A tyrosine on a β-strand lies at the centre of the binding site on a DUF5655 domain-containing protein from Pseudomonadota, the target of a 69-residue minibinder. All structures and binding outcomes here are computed predictions, not measurements.

Target sequence: MTLKKNSPIPDDNHIARHIPWNKLRKDMDDNVLGVLGEAFKLKPKEKYLSATLLEYFPGTYTDQIESVVREVRKYYHVKPKSHFAIGKVEDIHTLCQEKRKLKLRIVSFPTTTKLLADGASYKNESHVSVKQLPQDDMELLEFLATDVWNYLVLNSSISP

Starting binder: MITLELKEAGSPDSRLVLVIRGIETTFFGRVAFRQAKAFARRLGDPELYRRTEAYAREDARAERARRRQ

Computed backbone of the complex, before any changes:
Amino acid sequence: MTLKKNSPIPDDNHIARHIPWNKLRKDMDDNVLGVLGEAFKLKPKEKYLSATLLEYFPGTYTDQIESVVREVRKYYHVKPKSHFAIGKVEDIHTLCQEKRKLKLRIVSFPTTTKLLADGASYKNESHVSVKQLPQDDMELLEFLATDVWNYLVLNSSISP
Amino acid sequence: MITLELKEAGSPDSRLVLVIRGIETTFFGRVAFRQAKAFARRLGDPELYRRTEAYAREDARAERARRRQ
Repeated sequence: MTLKKNSPIPDDNHIARHIPWNKLRKDMDDNVLGVLGEAFKLKPKEKYLSATLLEYFPGTYTDQIESVVREVRKYYHVKPKSHFAIGKVEDIHTLCQEKRKLKLRIVSFPTTTKLLADGASYKNESHVSVKQLPQDDMELLEFLATDVWNYLVLNSSISP
Repeated sequence: MITLELKEAGSPDSRLVLVIRGIETTFFGRVAFRQAKAFARRLGDPELYRRTEAYAREDARAERARRRQ
């Protein structure tokens, strides 16, 4: 499936974001309890919030989860304790409308990067950009973390 | 082989841990049971759906018991 840049992602679709260990909510025994809102702030080199589209990949929901994790692993070193938070596009829009009367742009945004294996140029056609997410509204980001991106896939549970 | 476990029933930190084909997924927060039911429906697995509903009732009972203490 090839998507046009800036085309809207359907509401019934799901997007996954890589969550490093330090942005997971944990108890004193390091049990993962959720995601911190800080996970949804832009990284220093991100122009828009990056995610990966599950429905870009074929098969069952479980197949799509595996494919997303393996896709990200191609160009990013994902540590074993990292997780992938999955959120439904409809839920993102509903929460932002209800809490802030805010309409985000969640769009397909194919991007070029480099493969870890050999440095070759690689086009990530499953890439999604979430645009216009307020970066200084930590209350909203915490609502998103608890009410939308509220289930986590453990990276190390997915075989190479 | 599918395993589903409710951890810390009734607490603010209650969560469902699902393992399918070795893949570990954890559902958190007040929408955890809704999301886990949607996951089961998308998989077409009515047994997983029913187990999730049973855990939702268990969590609710445990939460009420904690409030009385």

That tyrosine, target Tyr151, meets binder Thr25, Phe27 and Phe39. The binder's third strand pairs with the backbone of target Asn150, Leu152 and Leu154, while binder arginines reach acidic residues nearby. Each variant changes the working design, the best binder so far, which is initially the starting sequence.

The variant p.Lys7Glu/p.Glu24Thr ranks much lower. On the pairing strand, binder Thr24 keeps the backbone hydrogen bonds but loses the glutamate's packing against target Leu154. Binder Arg15 and Phe39 also lose contact with target Leu33 and Ile65, respectively. Position 7, on the first strand, makes no stable contact either way, and neither change can be blamed alone.

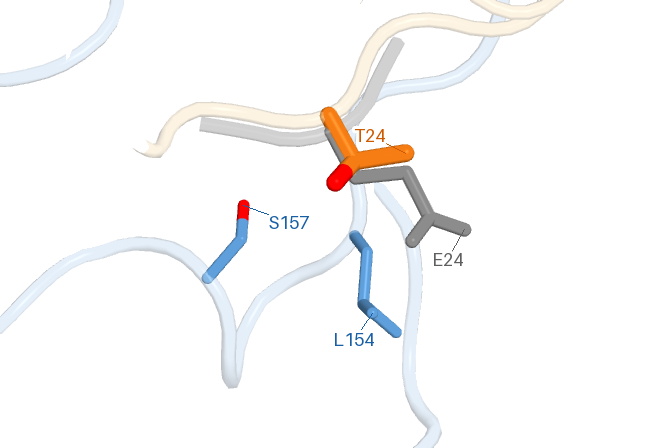
The change p.Glu24Thr is shown near target Leu154 and Ser157, with the old side chain gray, the new one orange and target residues blue. Each close-up shows one of several predicted models, with close polar atoms joined by dashes; the text follows the consensus of the predictions, so the two can differ.

With p.Glu24Thr/p.Phe28His, predicted affinity decreases sharply. Binder Thr24 retains the original contacts this time. At the end of the strand, the smaller, more polar His28 gains a hydrogen bond to the backbone of target Asn150 but loses target Val32, and binder Phe39 leaves target Ile65. These shifts do not clearly explain so large a drop.

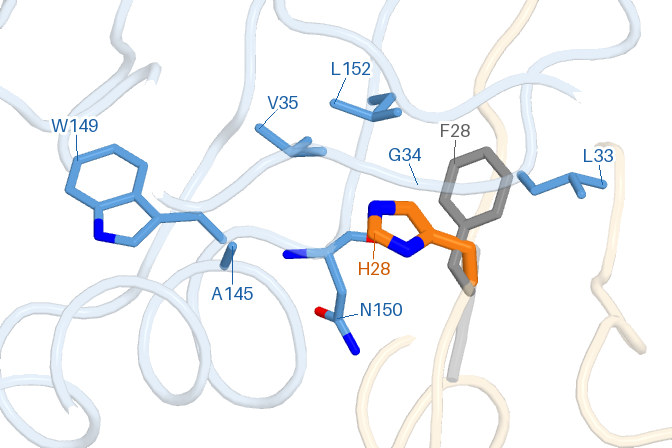
The change p.Phe28His is shown with target Leu33, Gly34, Asn150 and Leu152.

By the model, p.Phe28His/p.Leu43Met is far less likely to bind. His28 preserves the phenylalanine's contacts and adds a hydrogen bond to the backbone of target Leu33, while helix residue 43 still only grazes target Tyr61 and Thr62. The cost may be indirect, since binder Arg15 separates from target Leu33 and binder Phe39 from target Ile65.

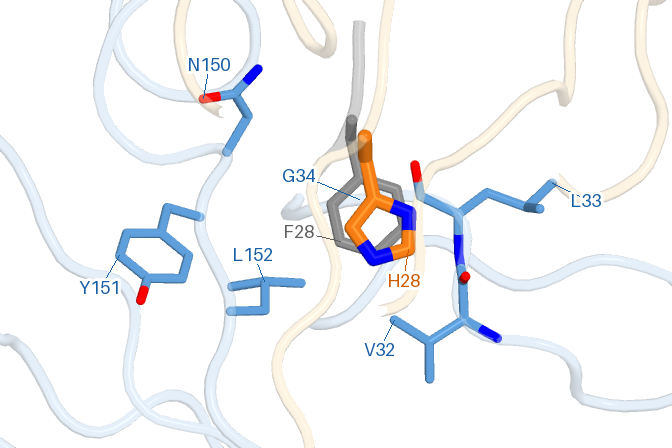
Target Val32, Leu33, Asn150 and Leu152 are drawn around p.Phe28His.

The pair p.Arg21Asn/p.Arg30Leu ranks far lower. Both loop arginines form salt bridges, Arg21 with target Asp63 and Glu66, and Arg30 with target Asp147. Their neutral replacements hold no lasting contact, which suggests that positive charge suits at least one of these acidic patches.

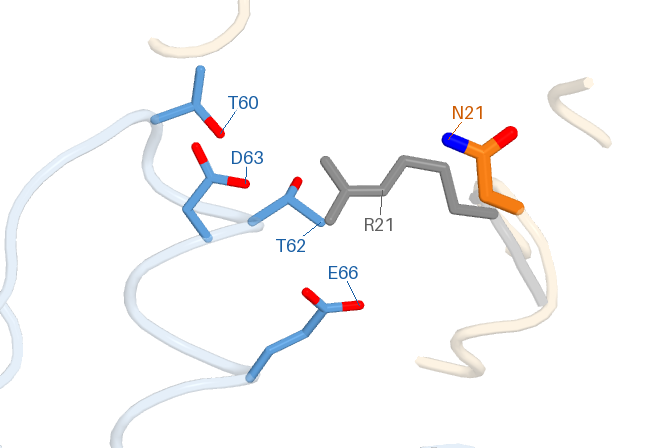
The change p.Arg21Asn appears beside target Thr62, Asp63 and Glu66.

For p.Thr26Ile/p.Arg30Trp, predicted affinity decreases. Binder Ile26 maintains strand pairing and adds a nonpolar contact with target Val32. Trp30 lies against target Asp147 and hydrogen-bonds to it, but a neutral indole cannot form the salt bridge, a loss that may outweigh the added packing.

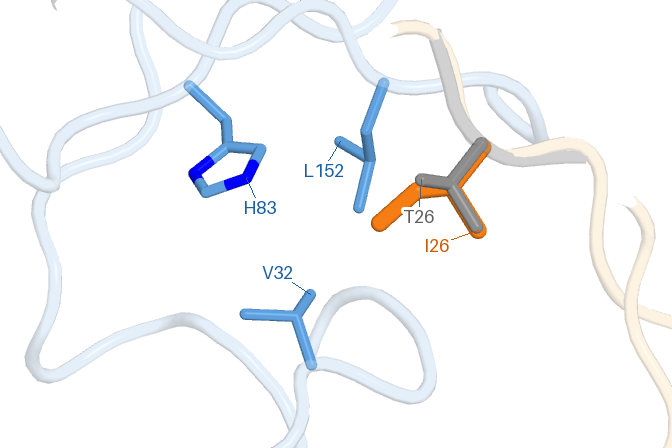
The change p.Thr26Ile is shown with target Val32, His83 and Leu152.

The variant p.Thr26Ile/p.Arg42Leu ranks lower. Ile26 again reaches target Val32. On the binder helix, Leu42 keeps contact with target Tyr61 but gives up the arginine's salt bridge to target Glu55 and its hydrogen bonds to target His14 and Gln64. Losing this polar network is a plausible cause.

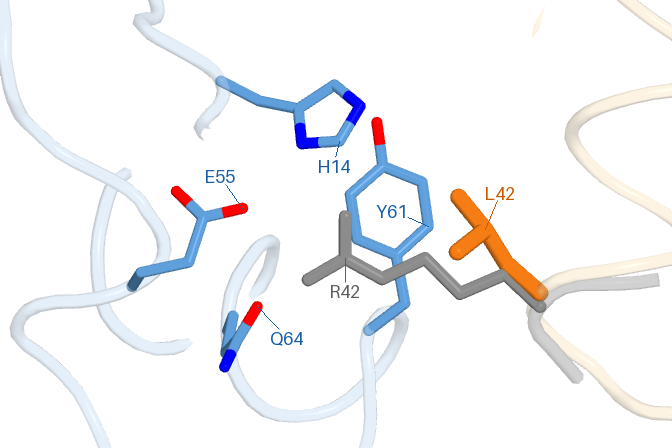
Target His14, Glu55, Tyr61 and Gln64 are drawn around p.Arg42Leu.

With p.Glu24Thr/p.Thr25Ile, predicted affinity increases, and this variant becomes the working design. The contact partners are unchanged: Thr24 meets target Leu154 and Ser157, and Ile25 rests against target Tyr151. A nonpolar isoleucine may cover the aromatic ring better than threonine while remaining well suited to a strand, although its contribution is not isolated.

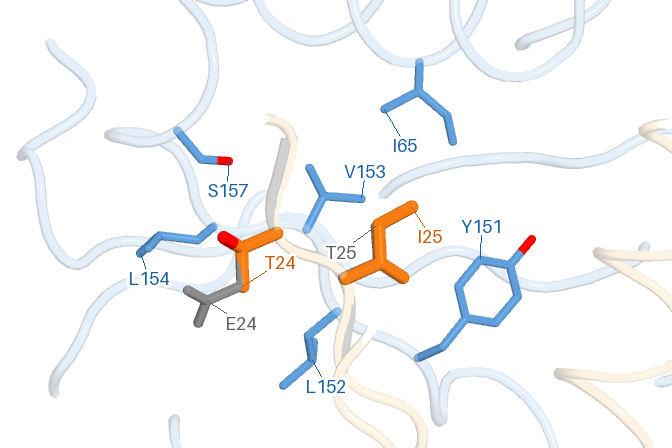
The changes p.Glu24Thr/p.Thr25Ile appear with target Ile65, Tyr151, Leu154 and Ser157.

The variant p.Arg21Phe/p.Thr26Ile is much less likely to bind than the new working design, by the model. It cannot be placed reliably on the target, so its contacts are unknown. Phenylalanine removes the positive charge facing target Asp63 and Glu66, which may contribute.

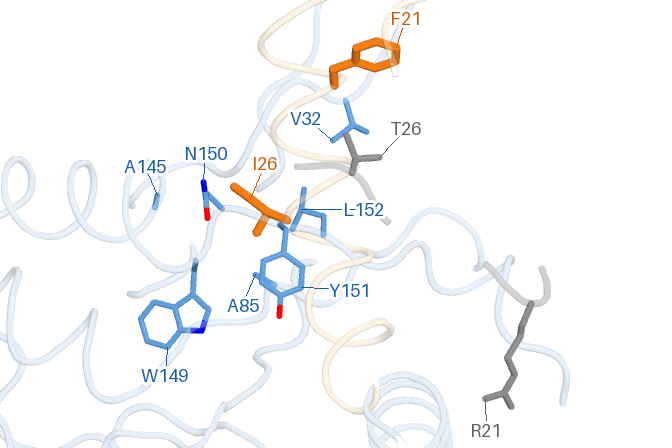
The variant p.Arg21Phe/p.Thr26Ile is laid onto the earlier pose, with target Val32, Tyr151 and Leu152 drawn.

The pair p.Thr26Ile/p.Arg34Val ranks about the same and is not carried forward. Ile26 adds its contact with target Val32, while helix residue 34 loses only a marginal approach to target Asp91 and Asp147. Isoleucine thus seems tolerated at position 26, pointing to the accompanying arginine changes as the likelier cause of the earlier declines.

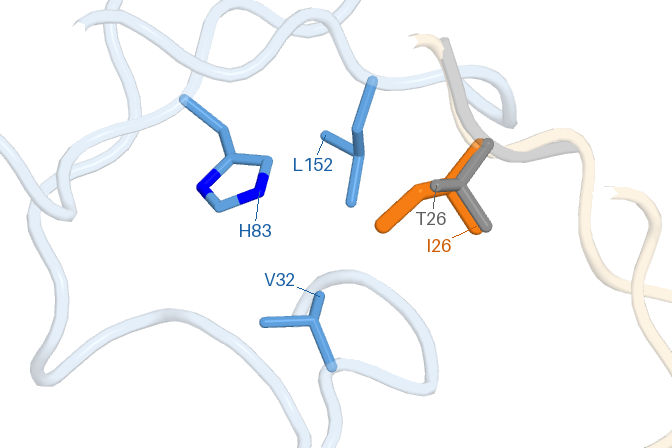
Target Val32, His83 and Leu152 are drawn beside p.Thr26Ile.

For p.Gly22Ile/p.Thr26Phe, predicted affinity decreases greatly, and no dependable bound arrangement emerges. Binder Gly22 only brushes target Ser157, but its flexibility may help the loop turn into the pairing strand. Alternatively, an aromatic ring at position 26 may be too bulky beside target Leu152.

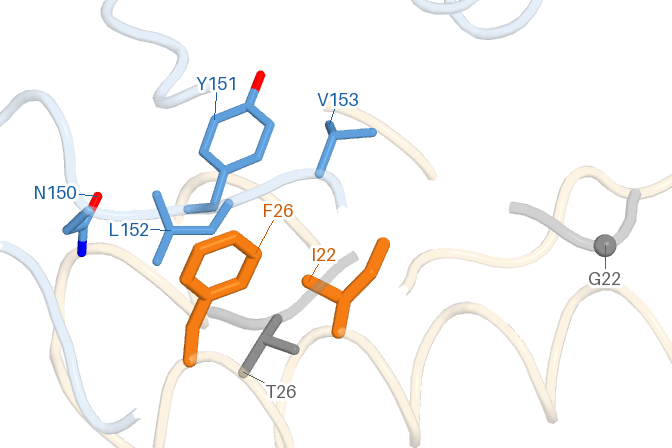
The variant p.Gly22Ile/p.Thr26Phe is overlaid on the earlier pose beside target Asn150 to Val153.

The changes p.Val31Ala/p.Lys37Leu leave predicted affinity essentially unchanged and are not kept. Shortening loop residue 31 reduces its packing against target Asp147 to a glancing contact, and helix residue 37 has no steady partner in either form. Neither original side chain appears critical.

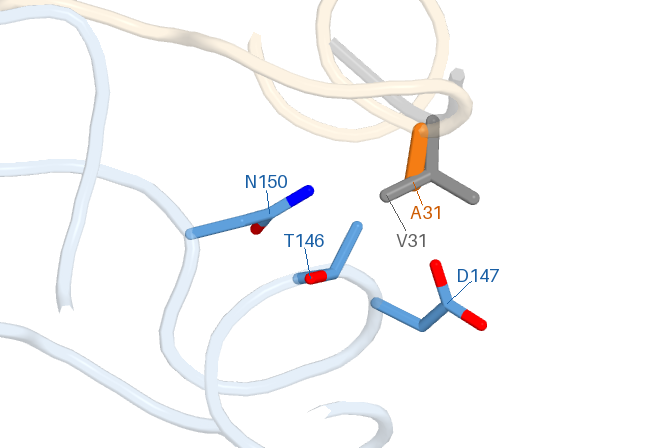
The change p.Val31Ala is shown with target Thr146, Asp147 and Asn150.

The variant p.Arg21Tyr/p.Thr26Trp ranks far lower. Its placement is too uncertain to assign contacts. It combines two suspected liabilities, loss of the charge facing target Asp63 and Glu66 and a large ring in the middle of the pairing strand.

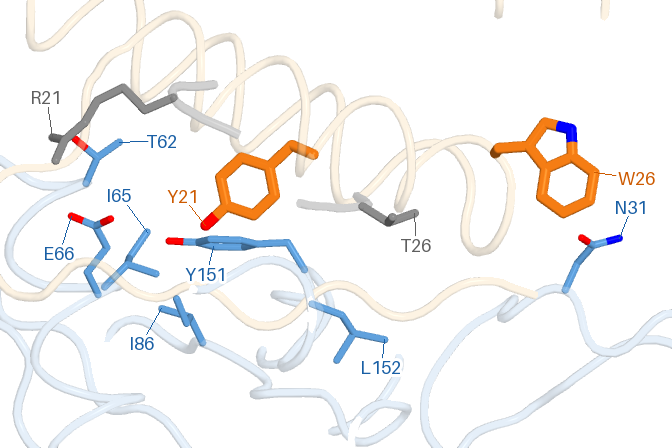
The variant p.Arg21Tyr/p.Thr26Trp is laid onto the earlier pose, with target Thr62, Glu66, Tyr151 and Leu152 drawn.

By the model, p.Arg21Lys/p.Ile23Leu is about as likely to bind, and the working design stands. Lys21 loses the salt bridges and only skims target Thr60 and Thr62. At the start of the strand, Leu23 keeps target Ile158 and trades target Glu66 for Thr62 and Ile65. The salt bridges are evidently dispensable here, perhaps because the retained charge or the new packing compensates.

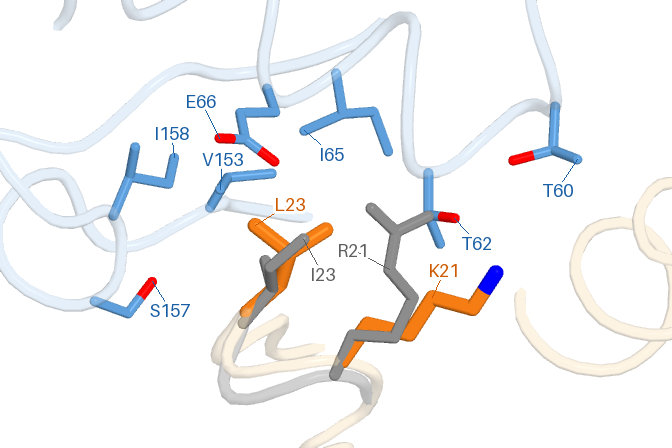
The changes p.Arg21Lys/p.Ile23Leu appear with target Thr62, Ile65, Glu66 and Ile158.

The pair p.Arg15Met/p.Thr24Val ranks about level and is not adopted. On the second strand, Met15 lies against target Leu33 as arginine does. Val24 keeps the hydrogen bonds to target Leu154 and Ser157, which use the binder's backbone and so need no threonine hydroxyl.

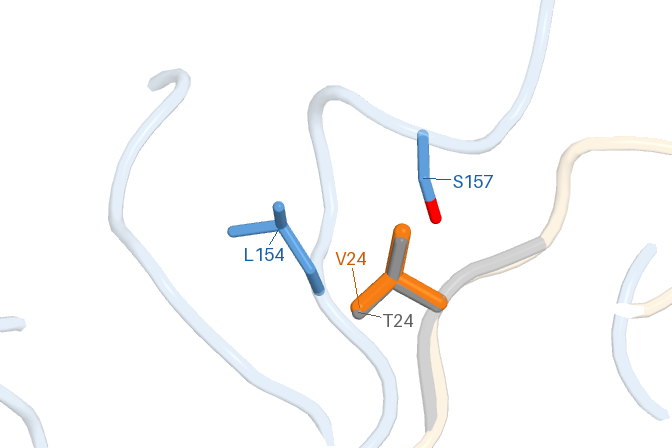
The change p.Thr24Val is shown beside target Leu154 and Ser157.

With p.Phe28His/p.Arg42Tyr, predicted affinity decreases steeply, and the modelled complex is unreliable. Tyrosine cannot reproduce the salt bridge from binder Arg42 to target Glu55, while histidine alters the ring facing target Leu33 and Leu152. Their effects cannot be separated.

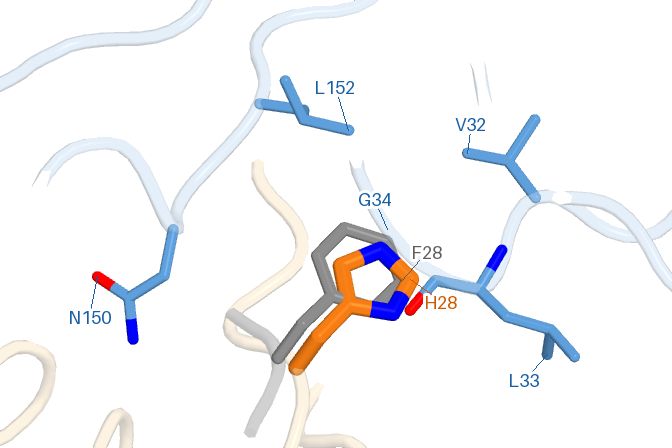
The change p.Phe28His is overlaid on the earlier pose near target Val32, Leu33, Asn150 and Leu152.

The variant p.Ile23Asn/p.Phe27Tyr is far less likely to bind, by the model, and finds no convincing position on the target. Both changes add polarity to strand residues that supply packing, Ile23 against target Glu66 and Ile158, and Phe27 against target Tyr151. Burying polar groups there may be costly.

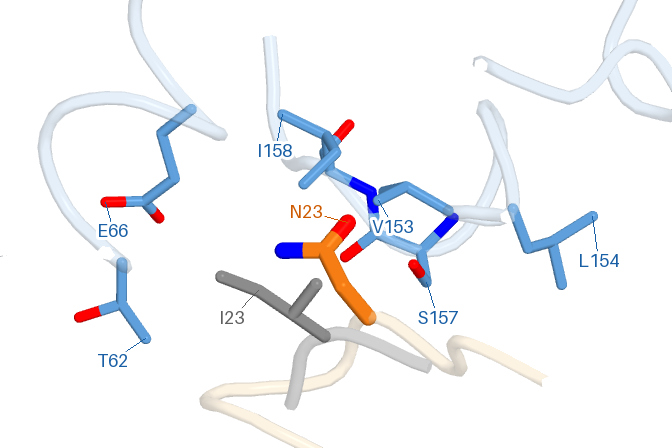
The change p.Ile23Asn is laid onto the earlier pose among target Thr62, Glu66, Val153 and Ile158.

The pair p.Arg15Tyr/p.Leu43Ala ranks lower. Tyr15 scarcely reaches target Leu33, and binder Asp13 loses that residue too. Ala43 gives up the leucine's slight contact with target Tyr61 and Thr62. Thinner packing at either edge of the interface could account for the decline.

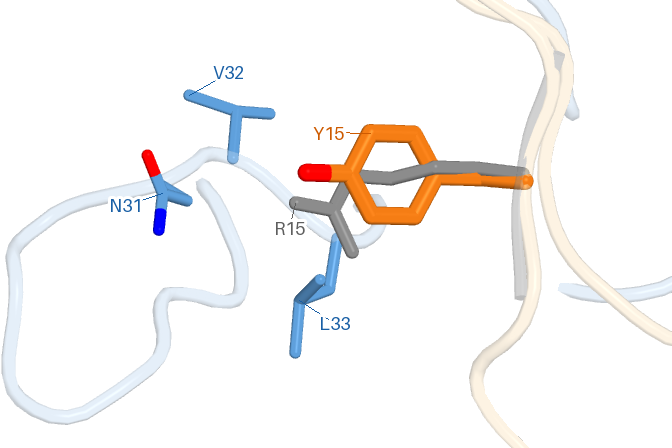
The change p.Arg15Tyr is shown with target Asn31, Val32 and Leu33.

For p.Ile23Trp/p.Arg30Lys, predicted affinity decreases. Trp23 extends its packing to target Thr62 and Ile65, and Lys30 preserves the salt bridge to target Asp147. The contacts do not explain the result, a reminder that a broader interface need not be a better one.

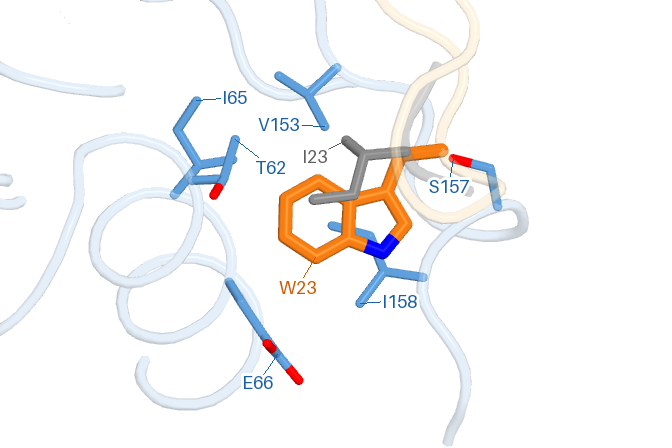
Target Thr62, Ile65, Glu66 and Ile158 are drawn around p.Ile23Trp.

The variant p.Ser14Lys/p.Phe28His ranks higher and becomes the working design. His28 loses target Val32 and a backbone-to-backbone bond with target Asn150, but its side chain now hydrogen-bonds to that asparagine's backbone. Binder Gln35 gains a hydrogen bond to the backbone of target Asp147. Loop residue Lys14 has no stable contact, though its charge may complement the acidic target from a distance. Because every other His28 variant ranks much lower, the gain cannot be assigned to histidine alone.

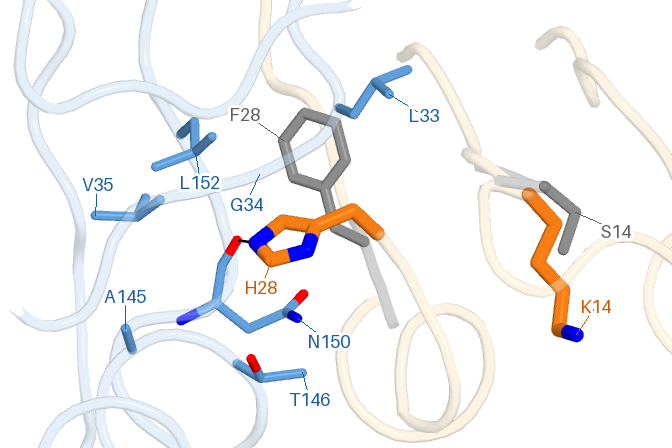
The changes p.Ser14Lys/p.Phe28His appear with target Leu33, Gly34, Asn150 and Leu152.

This design, p.Ser14Lys/p.Glu24Thr/p.Thr25Ile/p.Phe28His, is the best overall. It ranks far higher than the start, and its interface is predicted with confidence.

Final binder: MITLELKEAGSPDKRLVLVIRGITITFHGRVAFRQAKAFARRLGDPELYRRTEAYAREDARAERARRRQ

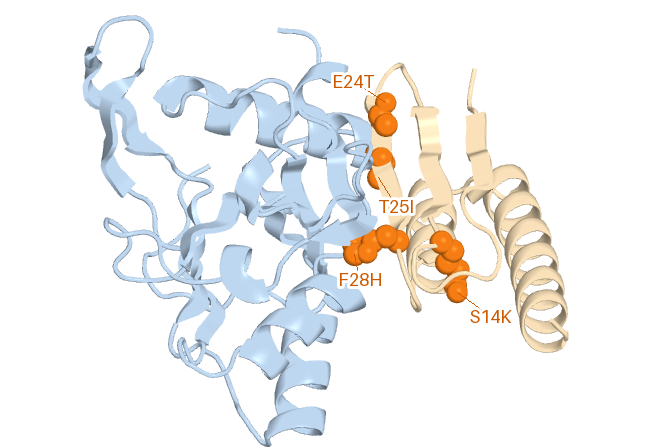
The final complex is shown with the target pale blue, the binder pale orange and side chains that differ from the start as orange spheres.

The predictions favor a binder strand that hydrogen-bonds along target Asn150 to Leu154, with nonpolar binder Ile25, Phe27 and Phe39 covering target Tyr151. Binder position 23 suits a medium aliphatic residue, and positions 24 and 26 accept compact β-branched ones in the right combination. Position 28 holds a ring against target Leu33, Gly34 and Leu152, with histidine favored only alongside Lys14.

Around this core, the predictions favor positive charge on the binder: arginine or lysine at 21 near target Asp63 and Glu66, arginine at 30 for target Asp147, and arginine at 42 for target Glu55 and Gln64. They disfavor variants that neutralize these positions, put aromatic bulk at 23 or 26, or add polarity at 23 and 27. Since the changes come in pairs, each preference is an inference that may depend on the rest of the sequence.